Substitutions in a minibinder against a Nitrosomonadales HTH cro/C1-type domain-containing protein

Target sequence: MNKGIAMKIPLNSASDVGKIVRATRKAQGLRQDDTAGSIGLSENFLGKVEKGNESVQWGKLFQAMKGLGIRVYLDVPDGIALQNNEQNQKNKP

Starting minibinder sequence: PERIRELAEWLREQLENIAEQLQRARGSRRRRRSARRRLRWILKQVAEVVEELPDPRIRRRARKLIRYIIESGDEKAIEEALEELIRLIEEEQ

Predicted starting complex, target first:
Amino acid sequence: MNKGIAMKIPLNSASDVGKIVRATRKAQGLRQDDTAGSIGLSENFLGKVEKGNESVQWGKLFQAMKGLGIRVYLDVPDGIALQNNEQNQKNKP
Amino acid sequence: PERIRELAEWLREQLENIAEQLQRARGSRRRRRSARRRLRWILKQVAEVVEELPDPRIRRRARKLIRYIIESGDEKAIEEALEELIRLIEEEQ
Repeated sequence: MNKGIAMKIPLNSASDVGKIVRATRKAQGLRQDDTAGSIGLSENFLGKVEKGNESVQWGKLFQAMKGLGIRVYLDVPDGIALQNNEQNQKNKP
Repeated sequence: PERIRELAEWLREQLENIAEQLQRARGSRRRRRSARRRLRWILKQVAEVVEELPDPRIRRRARKLIRYIIESGDEKAIEEALEELIRLIEEEQ
């Protein structure tokens, strides 16, 4: 079994994200209304996220994922994100 | 070593979330039940990783802390025990 911190799941669409959010909530035994209230979101918004609505606000989407303990990583080509980003600034001798 | 560091960071985030949810749940039995269910889920994830740590002394101490947290009803004691658990995991490098 893969025993890292969490499974890495490929994402191709908002529907994929919504399924993960829903599955994570259900794995924790939480109702949609209780989850939304605990993380500062409306039940309607969380429902849109779980259904894969493509028009949801990014900030609230990340709030939902963080509130459920979902961490997001991007698997990017080497060097692209770091050439003009803060990580390259830190490593300049 | 990267997986251990990621687990410690994830656990610190969950500690902050759980402490807030438990505080908010003091006036609601439904939210208190939800917060405790979330805490139990978090500890299940941690327990699986703890069993893969190479040092048996750290595994044993981590198991004791997890059991203590599950059995405790005191939010402050839970927070203190979670911070100690994080320190143990961070020492496993």

The site on this HTH cro/C1-type protein combined helices and loops. It offered nonpolar side chains (Ile5, Leu30, Ile39, Leu68), polar ones (Gln28, Ser38), charges of both signs (Lys3, Arg31, Asp34, Lys66, Arg71) and several glycines, which tend to leave backbone accessible. All structures and binding changes described here were computed, and none was measured. Each candidate was made from the best design so far, called the baseline, and compared with it. The first baseline, the starting design, could not be placed reliably on the target.

1. Changing binder asparagine 17 to glutamine was predicted to weaken binding. The substitution lengthened an amide side chain in helix 1 by one methylene group. Neither design had a dependable pose, so contacts could not explain the loss.

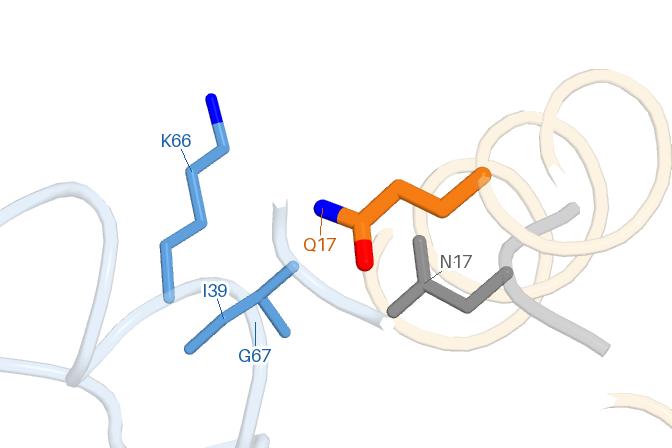
Binder asparagine 17 (old side chain, gray) to glutamine (new, orange), with target Ile39, Lys66 and Gly67 in blue. Dashes in these pictures mark polar contacts in a single prediction; the description keeps to bonds found in a majority of the models.

2. With asparagine 17 to glutamine and arginine 37 to lysine together, predicted binding was about unchanged. The pose remained uncertain. Comparison with the first candidate suggested that lysine, a smaller positive side chain in helix 2, offset the cost of Gln17.

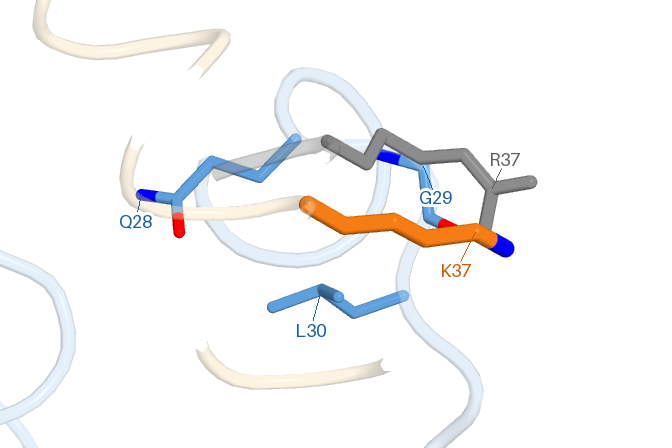
Binder arginine 37 to lysine, with target Gln28, Gly29 and Leu30.

3. A candidate combining arginine 3 to methionine, glutamate 9 to valine and arginine 38 to asparagine was predicted to bind more weakly. It removed charges from helices 1 and 2, but there was no trustworthy pose to interpret, and no substitution could be singled out.

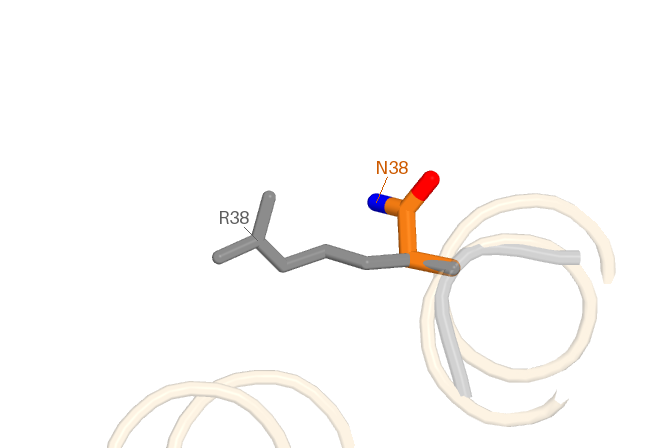
Binder arginine 38 to asparagine, with the old binder laid onto the new pose and no target residue near enough to draw.

4. Arginine 3 to lysine with leucine 7 to glutamine gave weaker predicted binding. In helix 1, the first kept a positive charge and the second made a nonpolar position polar. Losing hydrophobic surface may have mattered, though the placement was too uncertain to show it.

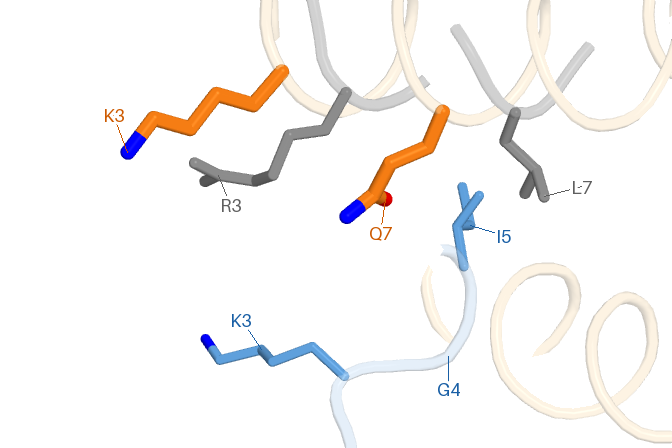
Binder leucine 7 to glutamine and arginine 3 to lysine, with target Lys3, Gly4 and Ile5.

5. Asparagine 17 to glutamine, arginine 37 to lysine and glutamate 52 to glutamine left predicted binding near the baseline, again without a settled pose. The second candidate had fared similarly, so removing the charge at position 52 appeared to matter little.

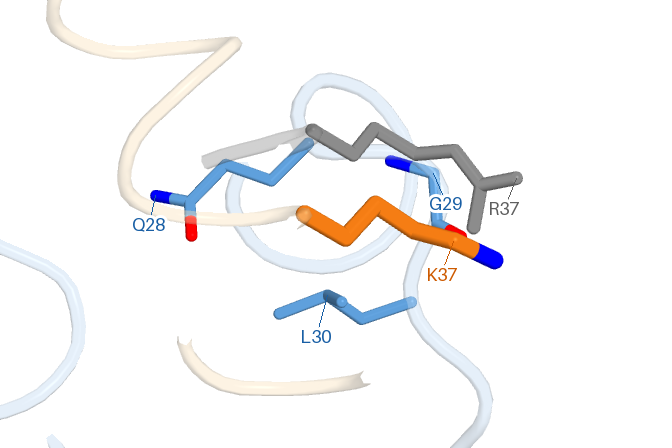
Binder arginine 37 to lysine, beside target Gln28, Gly29 and Leu30.

6. After arginine 3 to tyrosine and glutamate 13 to alanine, the design was predicted to bind more weakly. Both removed charges from helix 1, and no reliable contacts were available to explain the result. The starting design remained the baseline.

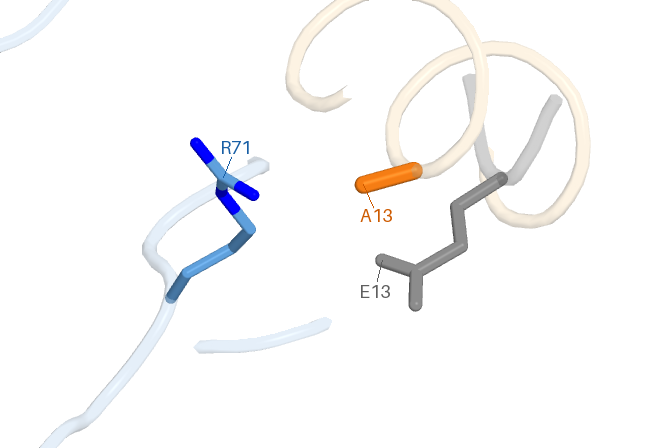
Binder glutamate 13 to alanine, with target Arg71.

7. The candidate pairing arginine 37 to lysine with alanine 47 to glycine was predicted to bind more tightly. A credible pose emerged, in which binder Lys37 rested against target Leu30 and binder Gly47 made no lasting contact. Lysine's methylene chain plausibly suited the leucine, although neither substitution was tested alone. Both entered the baseline.

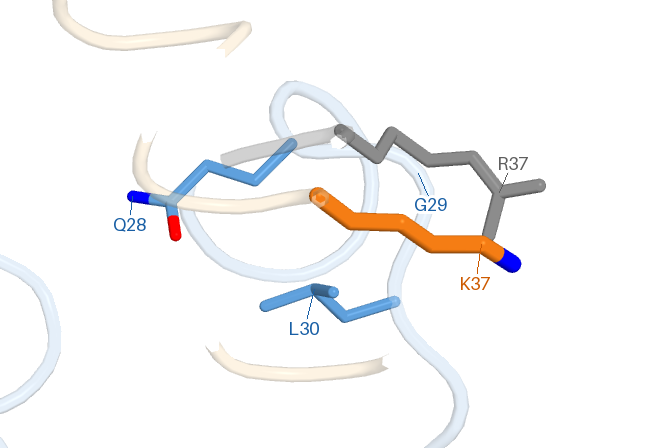
Binder arginine 37 to lysine, shown with target Gln28, Gly29 and Leu30.

8. Glutamine 14 to serine, arginine 24 to asparagine and valine 46 to phenylalanine made predicted binding far weaker. In the baseline, binder Arg24 hydrogen-bonded to the backbone of target Ser38 and lay against Ile39 and Gly40, while binder Gln14 and Val46 only grazed target Gly69 and Ile5, respectively. The candidate had no clear pose. Asparagine may have lacked arginine's reach, or the bulky phenylalanine may have disturbed the binder's packing.

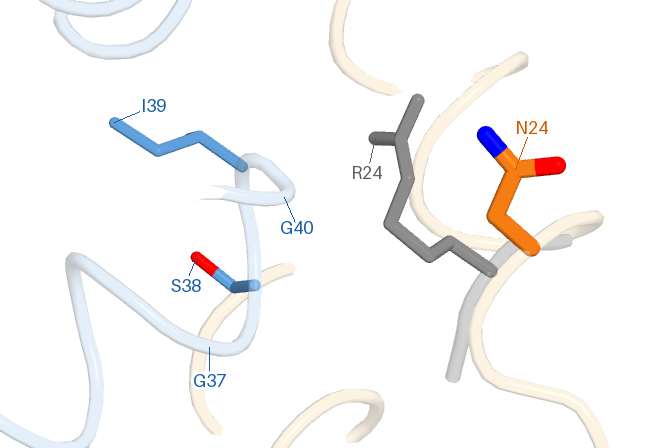
Binder arginine 24 to asparagine, with target Gly37, Ser38, Ile39 and Gly40.

9. With asparagine 17 to glutamine and glutamine 45 to leucine, the design was predicted to bind much more weakly. Binder Asn17 had packed against target Lys66 and hydrogen-bonded to its backbone, and binder Gln45 had leaned on target Ile5. The pose now became uncertain. Backbone hydrogen bonds depend on distance and angle, so the longer amide may have fitted poorly, consistent with the first candidate, but Leu45 could also have contributed.

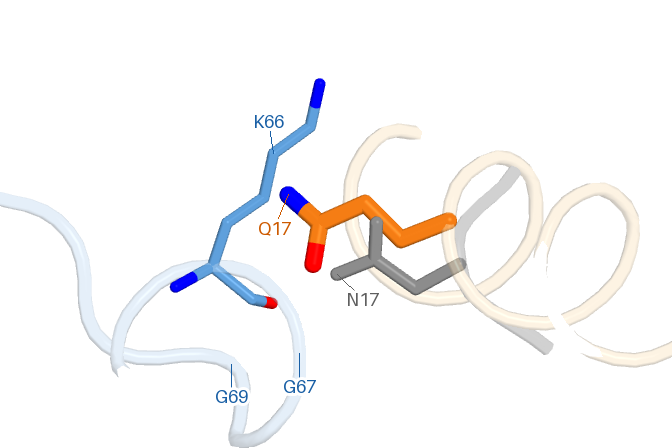
Binder asparagine 17 to glutamine, with target Lys66, Gly67 and Gly69.

10. Arginine 24 to glutamine plus arginine 38 to histidine weakened predicted binding. Binder Arg38 had packed against target Gln28 and Leu68, hydrogen-bonding to Gln28 and to the backbone of Gly67 and Leu68, while binder Arg24 had reached target Ser38, Ile39 and Gly40. No dependable pose remained. The shorter replacements probably could not reproduce arginine's combination of reach and hydrogen-bond donors.

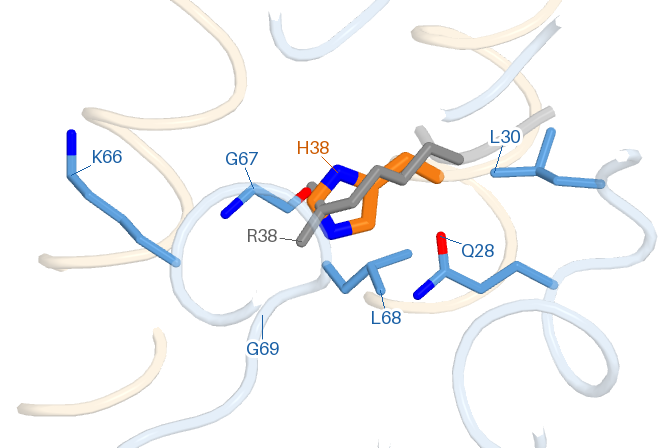
Binder arginine 38 to histidine, with target Gln28, Leu30 and Lys66 through Gly69.

11. The combination of glutamate 9 to arginine, glutamine 45 to arginine and glutamate 48 to tyrosine was predicted to bind more weakly. Binder Glu9 had formed a salt bridge with target Arg71, binder Gln45 had met target Ile5, and binder Glu48 had brushed target Lys3. The candidate could not be placed reliably. Making the binder more positive opposite these basic target residues may have caused repulsion.

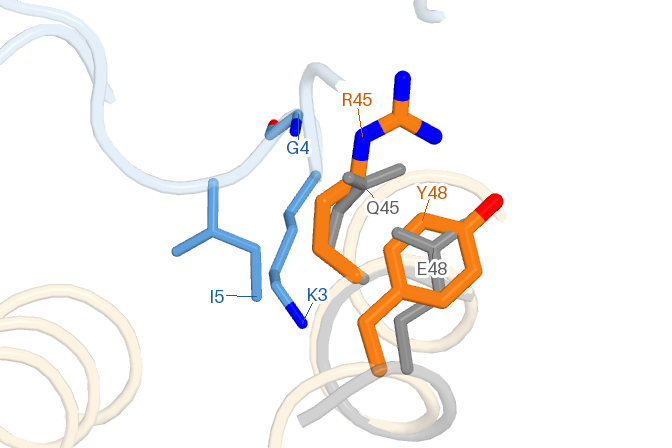
Binder glutamate 48 to tyrosine and glutamine 45 to arginine, laid onto the earlier design's pose, with target Lys3, Gly4 and Ile5.

12. Glutamate 52 to glutamine alone made no appreciable difference to predicted binding. Binder Glu52 had only skimmed target Lys3, and Gln52 made no persistent contact, suggesting that this marginal interaction was worth little. The substitution was not kept.

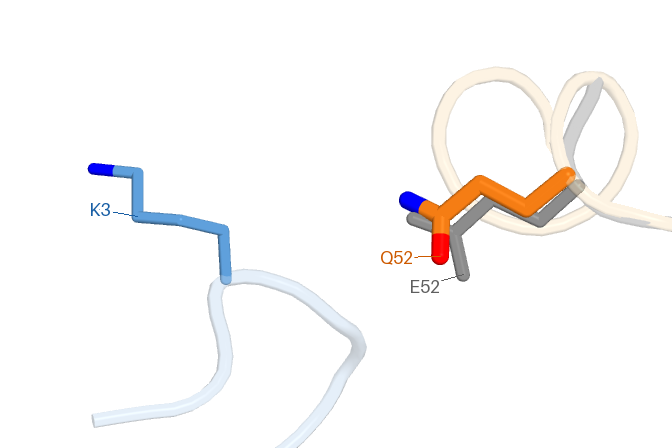
Binder glutamate 52 to glutamine, with target Lys3.

13. Glutamine 21 to serine, lysine 37 to glutamine and glutamine 45 to aspartate produced a candidate predicted to bind far more weakly. Binder Gln21 had packed against target Ser38 and hydrogen-bonded to the backbone of Gly67, while binder Lys37 and Gln45 had contacted target Leu30 and Ile5, respectively. The pose was no longer well defined. Serine may have been too short, and aspartate's charge ill suited to a nonpolar neighbor, but the effects could not be separated.

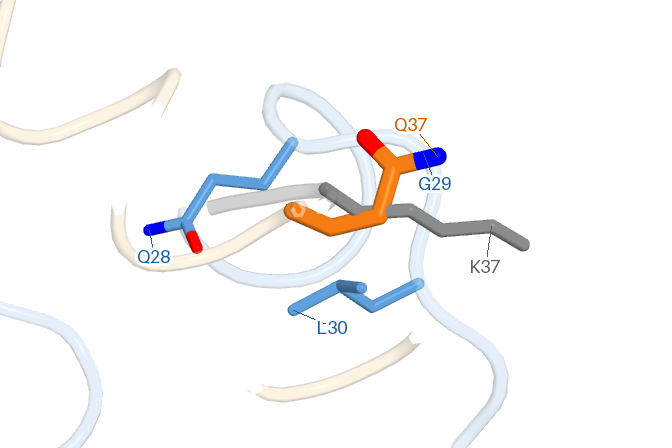
Binder lysine 37 to glutamine, with target Gln28, Gly29 and Leu30.

14. With alanine 35 to valine as its only substitution, the design was predicted to bind far more tightly. Binder Ala35, in helix 2, had made no stable contact, and Val35 only just reached target Ser38. Elsewhere, binder Asn17 gained a hydrogen bond to target Lys66, and binder Lys37 gained packing against target Gly29. Valine's own light touch hardly explained so large a gain, so its extra bulk may have seated the helices better. Val35 joined the baseline.

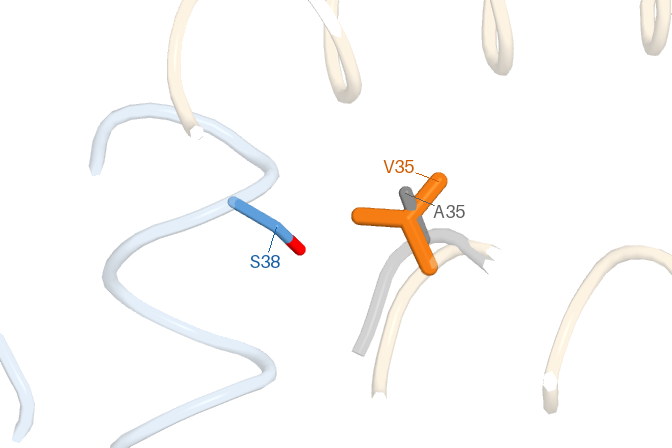
Binder alanine 35 to valine, with target Ser38.

15. On this baseline, glutamate 52 to glutamine left predicted binding essentially the same. Neither side chain held a contact with the target, in keeping with the earlier tolerance at this position. Glu52 stayed.

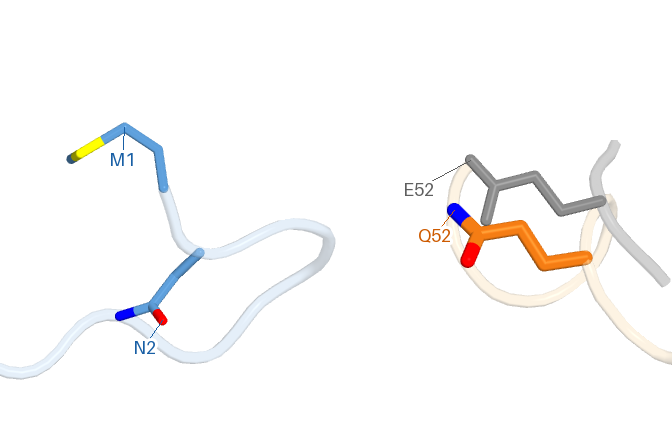
Binder glutamate 52 to glutamine, with target Met1 and Asn2.

16. A candidate with arginine 31 to leucine, proline 54 to arginine and glutamate 91 to alanine was predicted to bind more tightly. Binder Arg31 had packed against target Gly37, whereas Leu31 also reached Asp34. Positions 54, in a loop, and 91, in helix 4, had no regular target contact before or after. Binder Trp41 gained packing against target Thr24 and Ala27, and binder Arg38 traded its hydrogen bonds to the backbone of target Gly67 and Leu68 for bonding to Ser38. Binder Lys37 lost its packing against target Gly29. Leucine may have helped helix 2 settle differently, though the other substitutions could have acted indirectly. All three were kept.

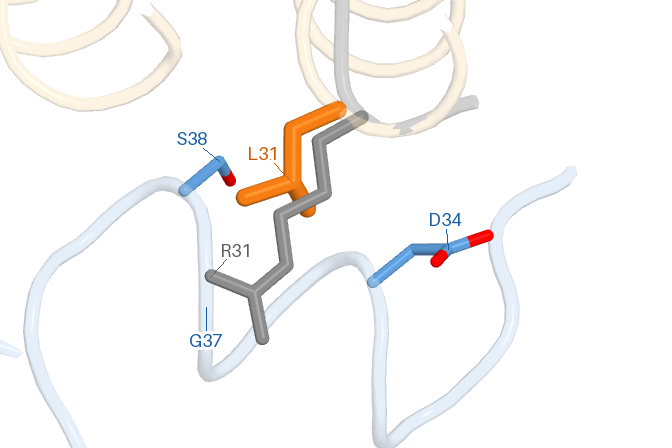
Binder arginine 31 to leucine, with target Asp34, Gly37 and Ser38.

This last candidate was the best overall. It carried Leu31, Val35, Lys37, Gly47, Arg54 and Ala91, had a confidently modelled interface, and was predicted to bind far more tightly than the starting design.

Final sequence: PERIRELAEWLREQLENIAEQLQRARGSRRLRRSVRKRLRWILKQVGEVVEELRDPRIRRRARKLIRYIIESGDEKAIEEALEELIRLIEAEQ

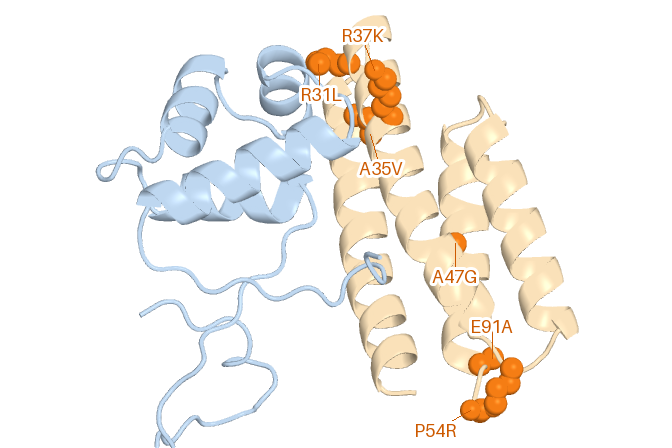
The final complex, with the target pale blue, the binder pale orange and side chains that differ from the start as orange spheres.

The predictions favored a binder that met this target with helices 1 and 2. In helix 1, nonpolar Leu7 and Trp10 covered target Ile5, and acidic Glu13 paired with target Arg71. Hydrogen-bond donors of suitable length engaged the target's backbone: binder Arg3, Trp10, Asn17, Gln21 and Arg24 reached target Lys3, Gly69, Lys66, Gly67 and Ser38, respectively.

In helix 2, the favored design placed a long donor, Arg38, against target Gln28 and Ser38, and a broad aromatic, Trp41, over target Thr24, Ala27 and Gln28. Binder Lys37 lay along target Leu30 and bonded to the backbone of Gly29. Binder Leu31 and Ser34 packed against target Asp34, with which binder Arg30 formed a salt bridge despite sitting near the like charge of target Arg31. Several of these roles rested on the modelled structure alone, and only the small, branched Val35 improved predicted binding as a lone substitution.

The predictions disfavored lengthening Asn17, as well as combinations that shortened Gln21, Arg24 or Arg38, made Leu7 polar, replaced Gln45, or removed the acidic binder side chains near target Arg71.